Student: The target is a diguanylate cyclase from Pseudomonadota: MLMIDVDHFKTINDEDGHEAGDRALRGLAQTLGQTVRATDLAGRWGGEEFLVICPETGPGGALTLAETLRGRVEGADFGLPRRVTVSIGVASSHAGIALDALLRDADAALYRAKAAGRNRVATTRPSAEPAG

The starting nanobody, numbered sequentially like the target, is: DVQLVESGGGLVQAGGSLGLSCAASGTIISGMAAGWYRQAPGKQREMVATSFLGRLTNYADSAKGRFTISRDNAKNTVYLQMNSLKPEDTAVYYCNYNGVVVRGGIYDYWGQGTQVTVSS

Backbone model:
């Protein structure tokens, strides 16, 4: 699961106008559609947040997808006065994890990406793994 | 064609309740993200509640504990139950269904809106 948030979205709206914010969201959605697979499920979770569920993708593949998306957004020209970036939290399921817990893990990972300086992907460590 | 029809809006006293519904035709909505948004006069449209896969829900802080989003996939309909209504909930309420299509497209369907007015 990927939880995706547009970095500094309030600033885009406040300084560049709400049409600019809408263009950023449309550009993100278009980039996301160019990046996900047909088996992936993606949609809006909130005003500036998107959620992606990857039922046929393992933890390594989910991380690769997230980094590909982040890089494509960073390199894209949305026709805006400022560069648009995203922060992405990645959580992967393990045996017995409920969908709500996966969401909480992805949200916690997203918070870590933002706290680490934004424009990056962060993960939550699997709970059962020894060091390795 | 996809059509979304909101219903259930109206005038209600503060502290009252309203149930909104949004019936979709022309597509199956069970695999899409669904949501309710609202726009008060002179304000930006804001998220009120979203539902992903019919199992994950998100609420704006202003709606938490008072509003409940739900789905009936058999009726192809999404609902918003609004309790403990306040005058600041007065707005046009819009339903939305969306999903991302491979190759950069999106499905992003909006209803026409239903007016909710909460009198003091």
């Amino acid at each position: 699961m990927l939880m995706i948030d547009v970095d500094h979205f309030k600033t885009i709206n406040d300084e560049d106008g709400h049409e600019a914010g809408d263009r950023a969201l449309r550009g993100l959605a278009q980039t996301l559609g160019q990046t996900v697979r047909a088996t992936d499920l993606a949609g809006r979770w909130g005003g500036e947040e998107f959620l992606v569920i990857c039922p046929e993708t393992g933890p390594g593949g989910a991380l690769t997808l997230a980094e590909t998306l982040r890089g494509r957004v960073e390199g894209a020209d949305f026709g805006l006065p400022r560069r648009v970036t995203v922060s992405i939290g990645v959580a992967s399921s393990h045996a017995g994890i409920a969908l709500d817990a996966l969401l909480r893990d992805a949200d916690a990972a997203l918070y870590r990406a933002k706290a680490a300086g934004r424009n990056r992907v962060a993960t939550t460590r699997p709970s059962a793994e020894p060091a390795g | 064609d996809v059509q979304l029809v909101e219903s259930g809006g109206g005038l209600v006293q503060a502290g009252g309740s309203l149930g909104l519904s949004c019936a979709a035709s022309g597509t199956i909505i069970s695999g899409m993200a669904a949501g309710w948004y609202r726009q008060a006069p002179g304000k930006q449209r804001e998220m009120v509640a979203t539902s992903f896969l019919g199992r994950l829900t998100n609420y704006a802080d202003s709606a938490k504990g008072r509003f409940t989003i739900s789905r009936d996939n058999a009726k192809n309909t999404v609902y918003l139950q609004m309790n403990s209504l306040k005058p600041e909930d007065t707005a046009v309420y819009y339903c939305n269904y969306n999903g991302v299509v491979v190759r950069g497209g999106i499905y992003d369907y909006w209803g026409q809106g239903t007016q909710v007015t909460v009198s003091s």

Tutor: Every structure and binding outcome here comes from computed models of the complex, not from measurement.

Student: The first step is N98D. The binder's Asn98, in CDR3, rests against target Arg44 and hydrogen-bonds to its backbone. Assuming this edit is made, is binding predicted to drop?

Tutor: Yes, it's predicted to drop, so the starting design remains the incumbent, the best so far. Asp98 still touches Arg44, but the hydrogen bond is gone. The likely reason is that an amide can donate a hydrogen to a backbone carbonyl and a carboxylate cannot.

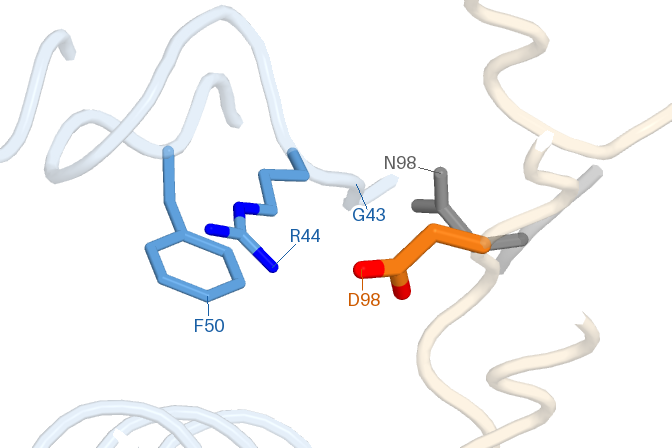
N98D beside target Gly43, Arg44 and Phe50, with the old side chain gray, the new one orange and the target's residues blue. Here and below, any dashes link polar atoms that lie close in one sampled model; some don't hold up in repeat predictions, and the text doesn't count them.

Student: In CDR2, Phe52 contacts target Leu41, Ala42, Gly43, Trp45, Leu51 and Ile53, and Leu56 meets target Trp45, Leu99 and Asp100. CDR3's Arg103 bonds backbone to backbone with target Gly33. Suppose F52Y, L56K and R103H go in together. Is that an upgrade?

Tutor: No, a large predicted downgrade, and all three are discarded. The variant cannot be placed reliably on the target, so there are no new contacts to read. A hydroxyl and a charge may suit that hydrophobic surface poorly, but no single edit can be blamed.

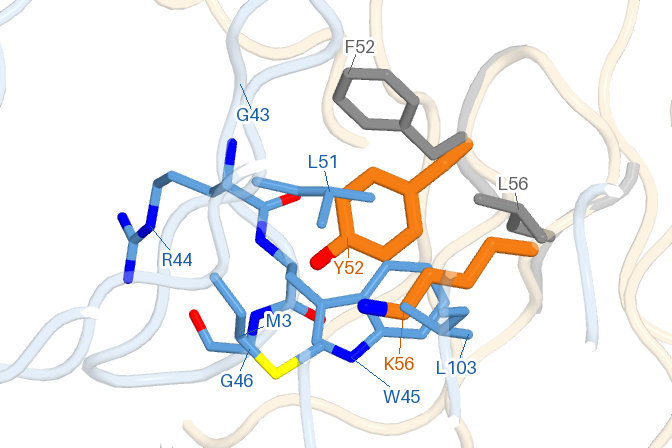
F52Y and L56K, laid onto the earlier design's pose, near target Trp45, Leu51 and Leu103.

Student: Consider G99Y, where CDR3's Gly99 grazes target Ala42. Does it raise, lower or preserve binding?

Tutor: It preserves predicted binding, so the incumbent stays. Tyr99 also just grazes Ala42, and although binder Ile106 picks up target Arg44, the ring itself seems to add little.

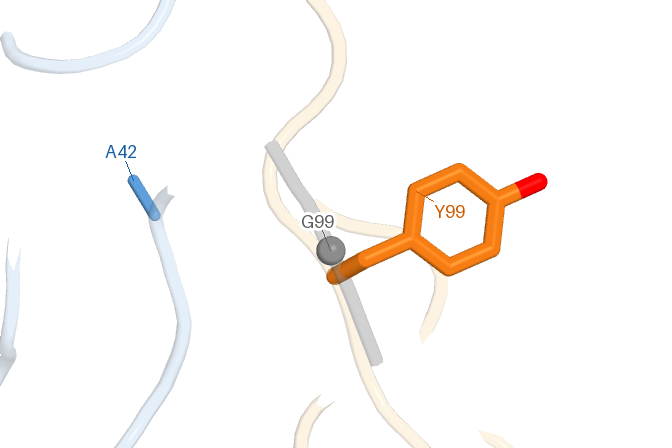
G99Y next to target Ala42.

Student: Back at binder Asn98, with its bond to the backbone of target Arg44, is N98E a gain or a loss?

Tutor: A predicted loss, and Asn98 stays. Glu98 lies against Arg44 and forms a salt bridge with it, yet loses the backbone hydrogen bond. Both acidic replacements give up that bond, suggesting that it matters more here than pairing charges.

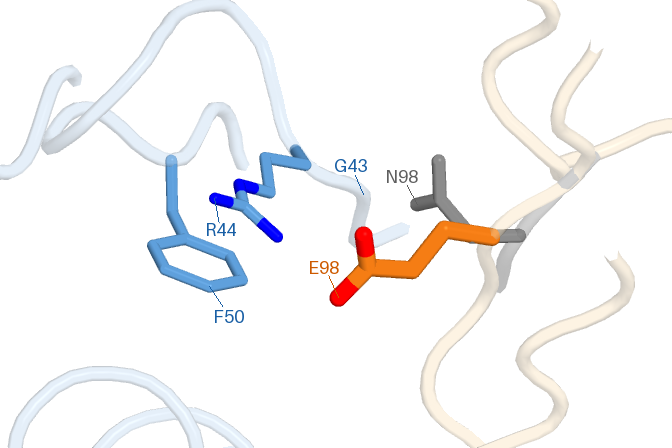
N98E with target Gly43, Arg44 and Phe50.

Student: CDR1's Ala33 sits against target Gly43. Assume A33V is introduced. Is binding predicted to drop?

Tutor: No, it's predicted to rise, and this becomes the incumbent. Val33 sits on the same glycine, while binder Phe52 loses target Gly43 and binder Leu53 loses target Leu41. Glycine leaves room above a strand, which valine plausibly fills better than alanine.

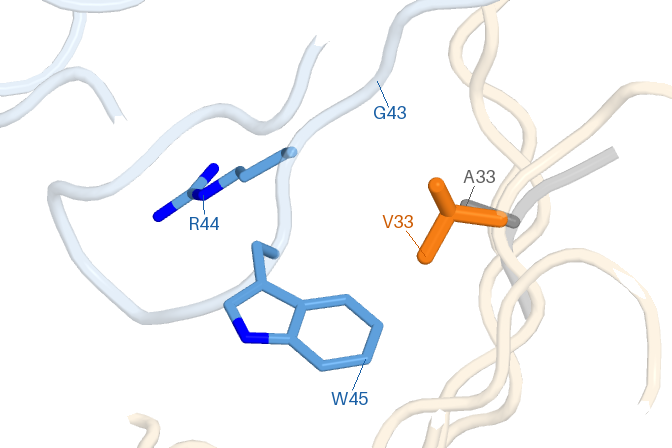
A33V beside target Gly43, Arg44 and Trp45.

Student: CDR2's Ser51 only brushes target Trp45. Would swapping in S51Y be an upgrade?

Tutor: No, more of a wash in the model, and it isn't kept. Tyr51 still only brushes Trp45, and binder Phe52 loses target Ala42. This position seems poorly placed to make use of a larger side chain.

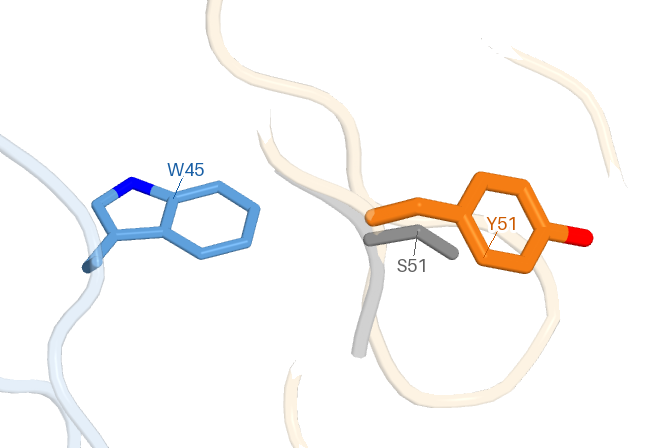
S51Y near target Trp45.

Student: Consider F52M. Binder Phe52 now lies against target Leu41, Ala42, Trp45, Leu51 and Ile53. Does this raise, lower or preserve binding?

Tutor: It raises predicted binding, so Met52 joins Val33 in the incumbent. It keeps those same partners, and binder Val102 gains target Val36 and Arg37. A flexible hydrophobic chain may fit this sheet surface more comfortably than a rigid ring.

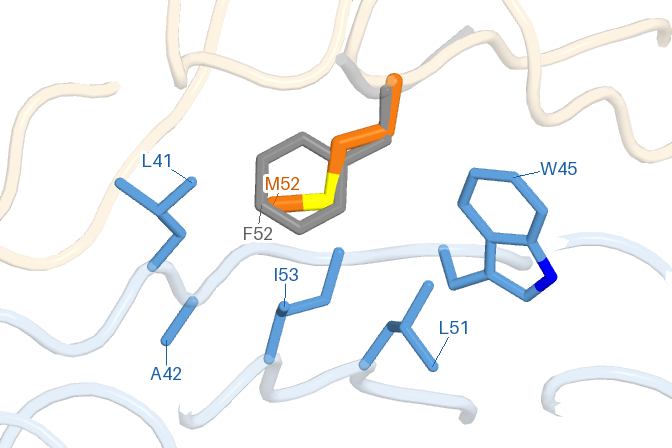
F52M among target Leu41, Ala42, Trp45, Leu51 and Ile53.

Student: CDR2's Asn58 leans on target Trp45 and hydrogen-bonds to its backbone. In your view, is N58S a gain or a loss?

Tutor: A loss, by the prediction, so Asn58 is retained. Ser58 keeps the contact without the hydrogen bond, probably because it is too short to reach the backbone.

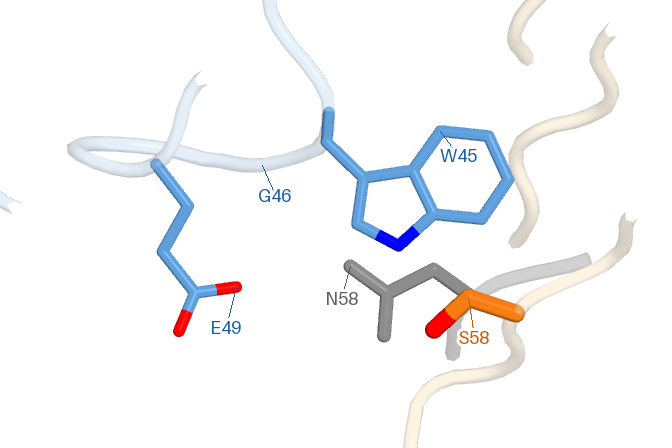
N58S with target Trp45, Gly46 and Glu49.

Student: This step combines R55S, G99I and I106L. CDR2's Arg55 contacts target Leu99. In CDR3, Gly99 skims target Ala42 and Gly43, and Ile106 rests on the target's helical Ala29 and Gln30. Assuming all three go in, is binding predicted to drop?

Tutor: No, it's predicted to rise, and all three enter the incumbent. The new residues touch the target only lightly: Ser55 at Leu99, Ile99 at Ala42 and Gly43, and Leu106 at Ala29, Arg44 and Phe50. Elsewhere, binder Val100 gains target Phe50 and binder Arg103 regains its backbone bond to target Gly33, while binder Met52, Asn98 and Val102 lose target Ala42, Gly43 and Val36, respectively. CDR3 may settle better, but the credit cannot be divided among the edits.

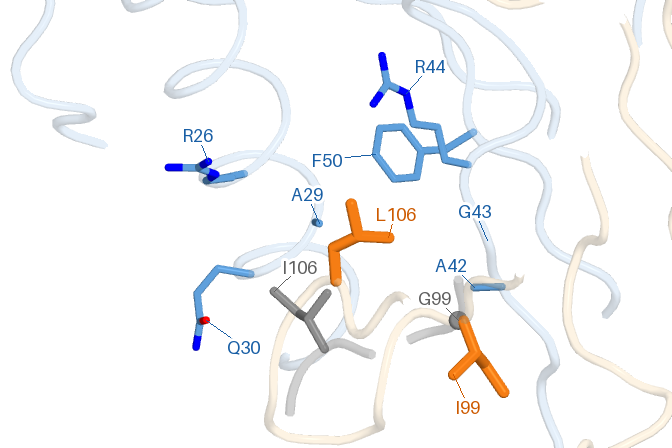
I106L and G99I near target Ala29, Gln30, Ala42, Gly43, Arg44 and Phe50.

Student: CDR1's Ser30 has no lasting target contact, binder Met52 lies on target Leu41, Trp45 and Ile53, and CDR3's Val101 grazes target Gly33. Suppose someone swaps in S30D, M52L and V101A. An upgrade?

Tutor: No, a predicted wash, leaving the incumbent unchanged. Asp30 stays clear, Ala101 still grazes Gly33, and Leu52 keeps only Trp45. Binder Val33 gains target Trp45 while binder Leu53 loses target Ile53. Gains and losses may cancel, though the contacts don't settle that.

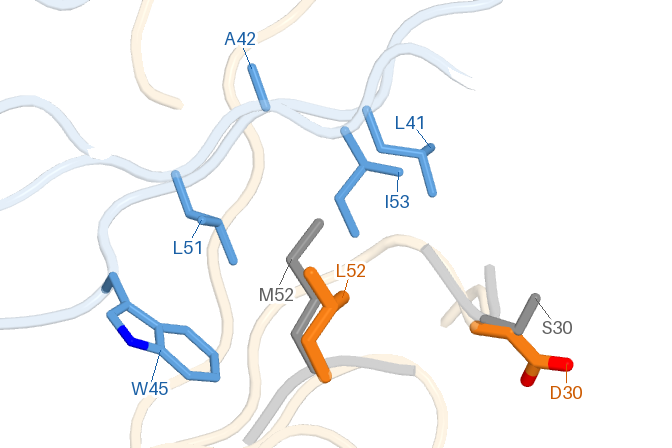
M52L and S30D, shown with target Leu41, Trp45 and Ile53.

Student: Consider L53N. CDR2's Leu53 nestles against target Ile53 and Leu99. Is binding raised, lowered or preserved?

Tutor: Lowered, in the prediction, so the leucine stays. Asn53 merely skims target Leu41, Ile53 and Leu99, although binder Met52 gains target Ala42 and Leu51. A polar amide is probably a poor partner for these hydrocarbon side chains.

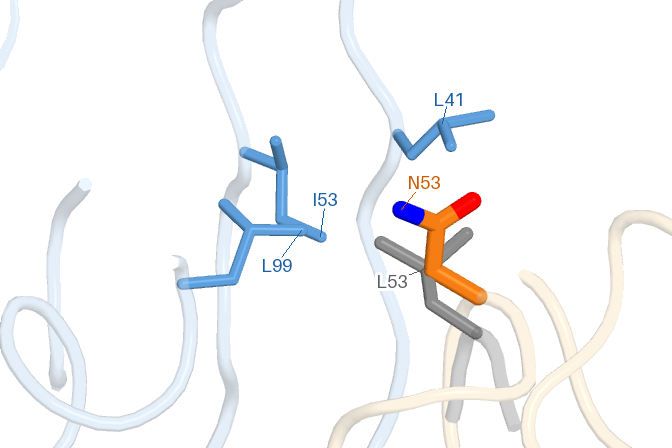
L53N beside target Leu41, Ile53 and Leu99.

Student: Binder Ser51 and Ser55 brush target Trp45 and Leu99, respectively, and binder Arg103 hydrogen-bonds through its backbone to target Gly33 and Gln34. Are S51R, S55N and R103G together a gain or a loss?

Tutor: Seemingly neither, as predicted binding is about level, and none is kept. Arg51 still brushes Trp45, and Asn55 has no stable contact. Gly103 keeps the Gly33 bond but not the Gln34 one, while binder Gly104's backbone gains a bond to target Gln30. Position 103 appears to work through its main chain, which even glycine supplies.

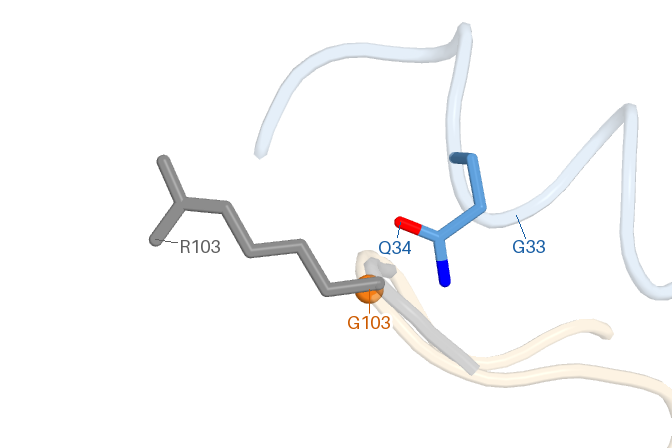
R103G with target Gly33 and Gln34.

Student: Assume L53S replaces that binder leucine lying against target Ile53 and Leu99. Is binding predicted to drop?

Tutor: Yes, predicted to drop, and the incumbent holds. Ser53 hardly reaches target Leu41, Ile53 and Leu99, and binder Met52 again gains target Ala42 and Leu51 without making up the difference. Two polar replacements now point to a need for hydrophobic bulk.

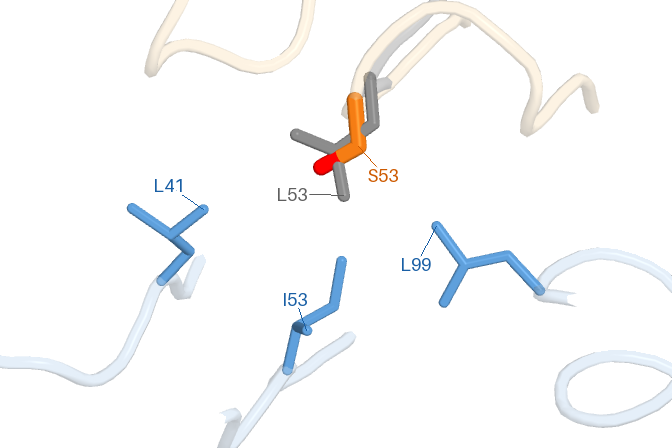
L53S near target Leu41, Ile53 and Leu99.

Student: Binder Leu106 touches target Ala29, Arg44 and Phe50 only lightly. Suppose L106G goes in. Is that an upgrade?

Tutor: No, a predicted downgrade, so Leu106 remains. Gly106 has no lasting contact with the target. Those light touches may add up, or glycine may leave CDR3 too flexible.

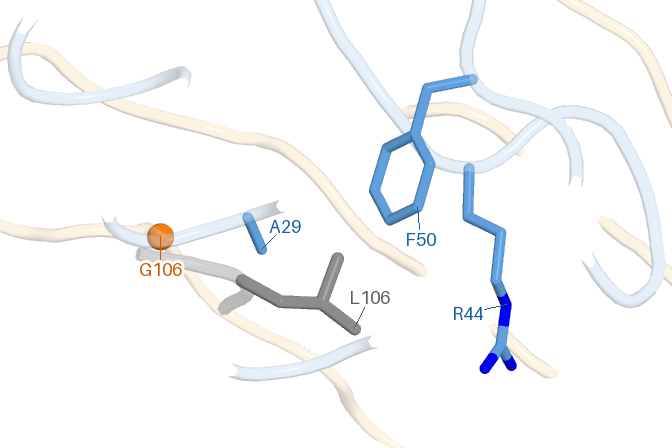
L106G with target Ala29, Arg44 and Phe50.

Student: Consider R103N alone, at the binder arginine whose backbone bonds to target Gly33 and Gln34. Does it raise, lower or preserve binding?

Tutor: It's expected to preserve it, and the incumbent stands. Asn103 keeps the Gly33 bond and loses the one to Gln34, as glycine does, which again suggests that the side chain matters little.

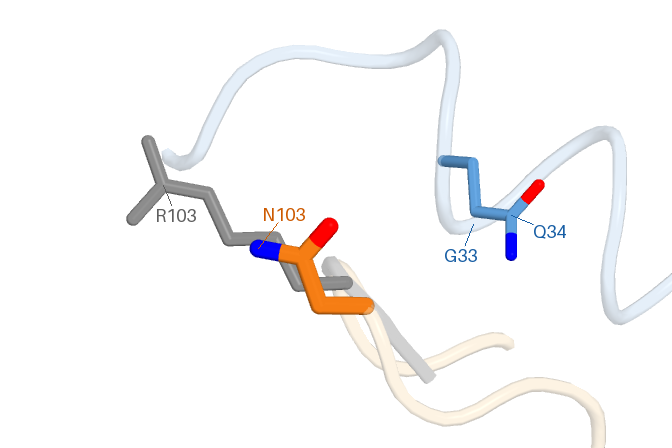
R103N beside target Gly33 and Gln34.

Student: CDR3's Asp108 makes no consistent contact with the target. Would you call D108E a gain or a loss?

Tutor: Neither, as modelled, so it isn't adopted. The longer Glu108 reaches target Arg44 and forms a salt bridge. The cost of shedding water and fixing flexible side chains may offset the attraction.

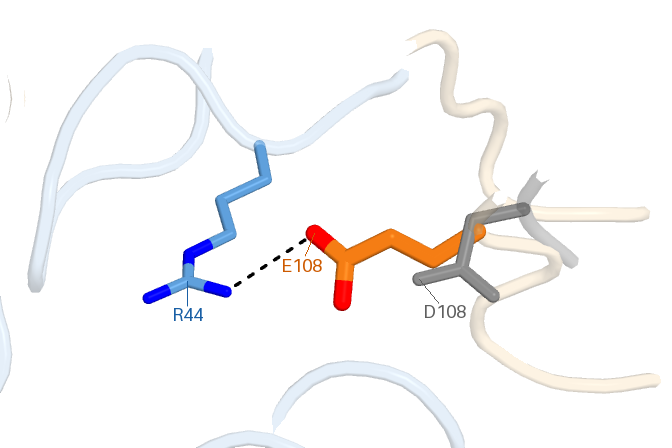
D108E with target Arg44.

Student: Binder Leu56 now sits against target Trp45, Leu99 and Leu103. Assume L56E is introduced. Is binding predicted to drop?

Tutor: Yes, it's predicted to drop sharply, and the edit is rejected. Glu56 keeps only Leu99. It probably puts a charge into a hydrophobic patch between strand and helix. The earlier variant containing L56K fits that reading, though it carries other edits too.

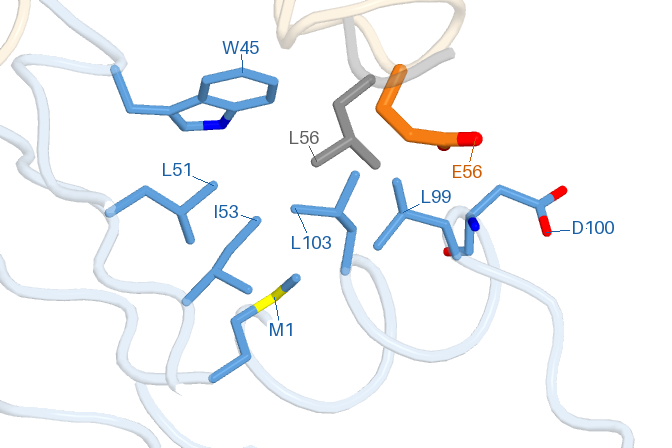
L56E among target Trp45, Leu99, Asp100 and Leu103.

Student: Which design is best overall?

Tutor: The incumbent carrying A33V, F52M, R55S, G99I and I106L. It is predicted to bind far better than the start, with a confidently modelled interface. Its sequence is: DVQLVESGGGLVQAGGSLGLSCAASGTIISGMVAGWYRQAPGKQREMVATSMLGSLTNYADSAKGRFTISRDNAKNTVYLQMNSLKPEDTAVYYCNYNIVVVRGGLYDYWGQGTQVTVSS

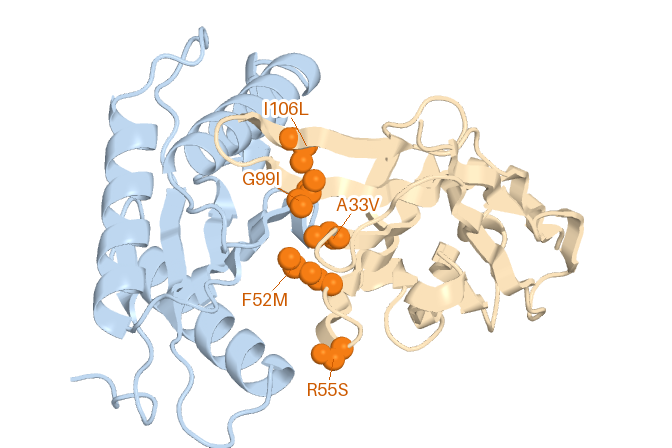
The whole final complex, with the target pale blue, the binder pale orange and the side chains that differ from the start as orange spheres.

Student: What does this target want from a binder?

Tutor: The predictions favor hydrophobic CDR2 side chains over target Leu41, Trp45, Ile53, Leu99 and Leu103: a flexible methionine at binder position 52 and leucines at 53 and 56. They also favor valine over alanine at 33, above target Gly43, and leucine over glycine at 106.

Hydrogen bonds to the target's backbone appear to anchor the rest. Binder Thr50 and Asn58 bond to target Trp45, and binder Asn98 to target Arg44, with asparagine preferred over the replacements tried at 58 and 98. Binder Val100 pairs its backbone with target Ala42 while contacting target Leu32 and Phe50, though neither it nor Thr50 is varied. Binder position 103 holds target Gly33 through its main chain and, like 51, tolerates quite different side chains.

The predictions argue against charge at binder position 56, small polar residues at 53, and giving up either asparagine's backbone bond. A salt bridge to target Arg44 brings no predicted gain from 108, and at 98 it does not make up for the lost hydrogen bond.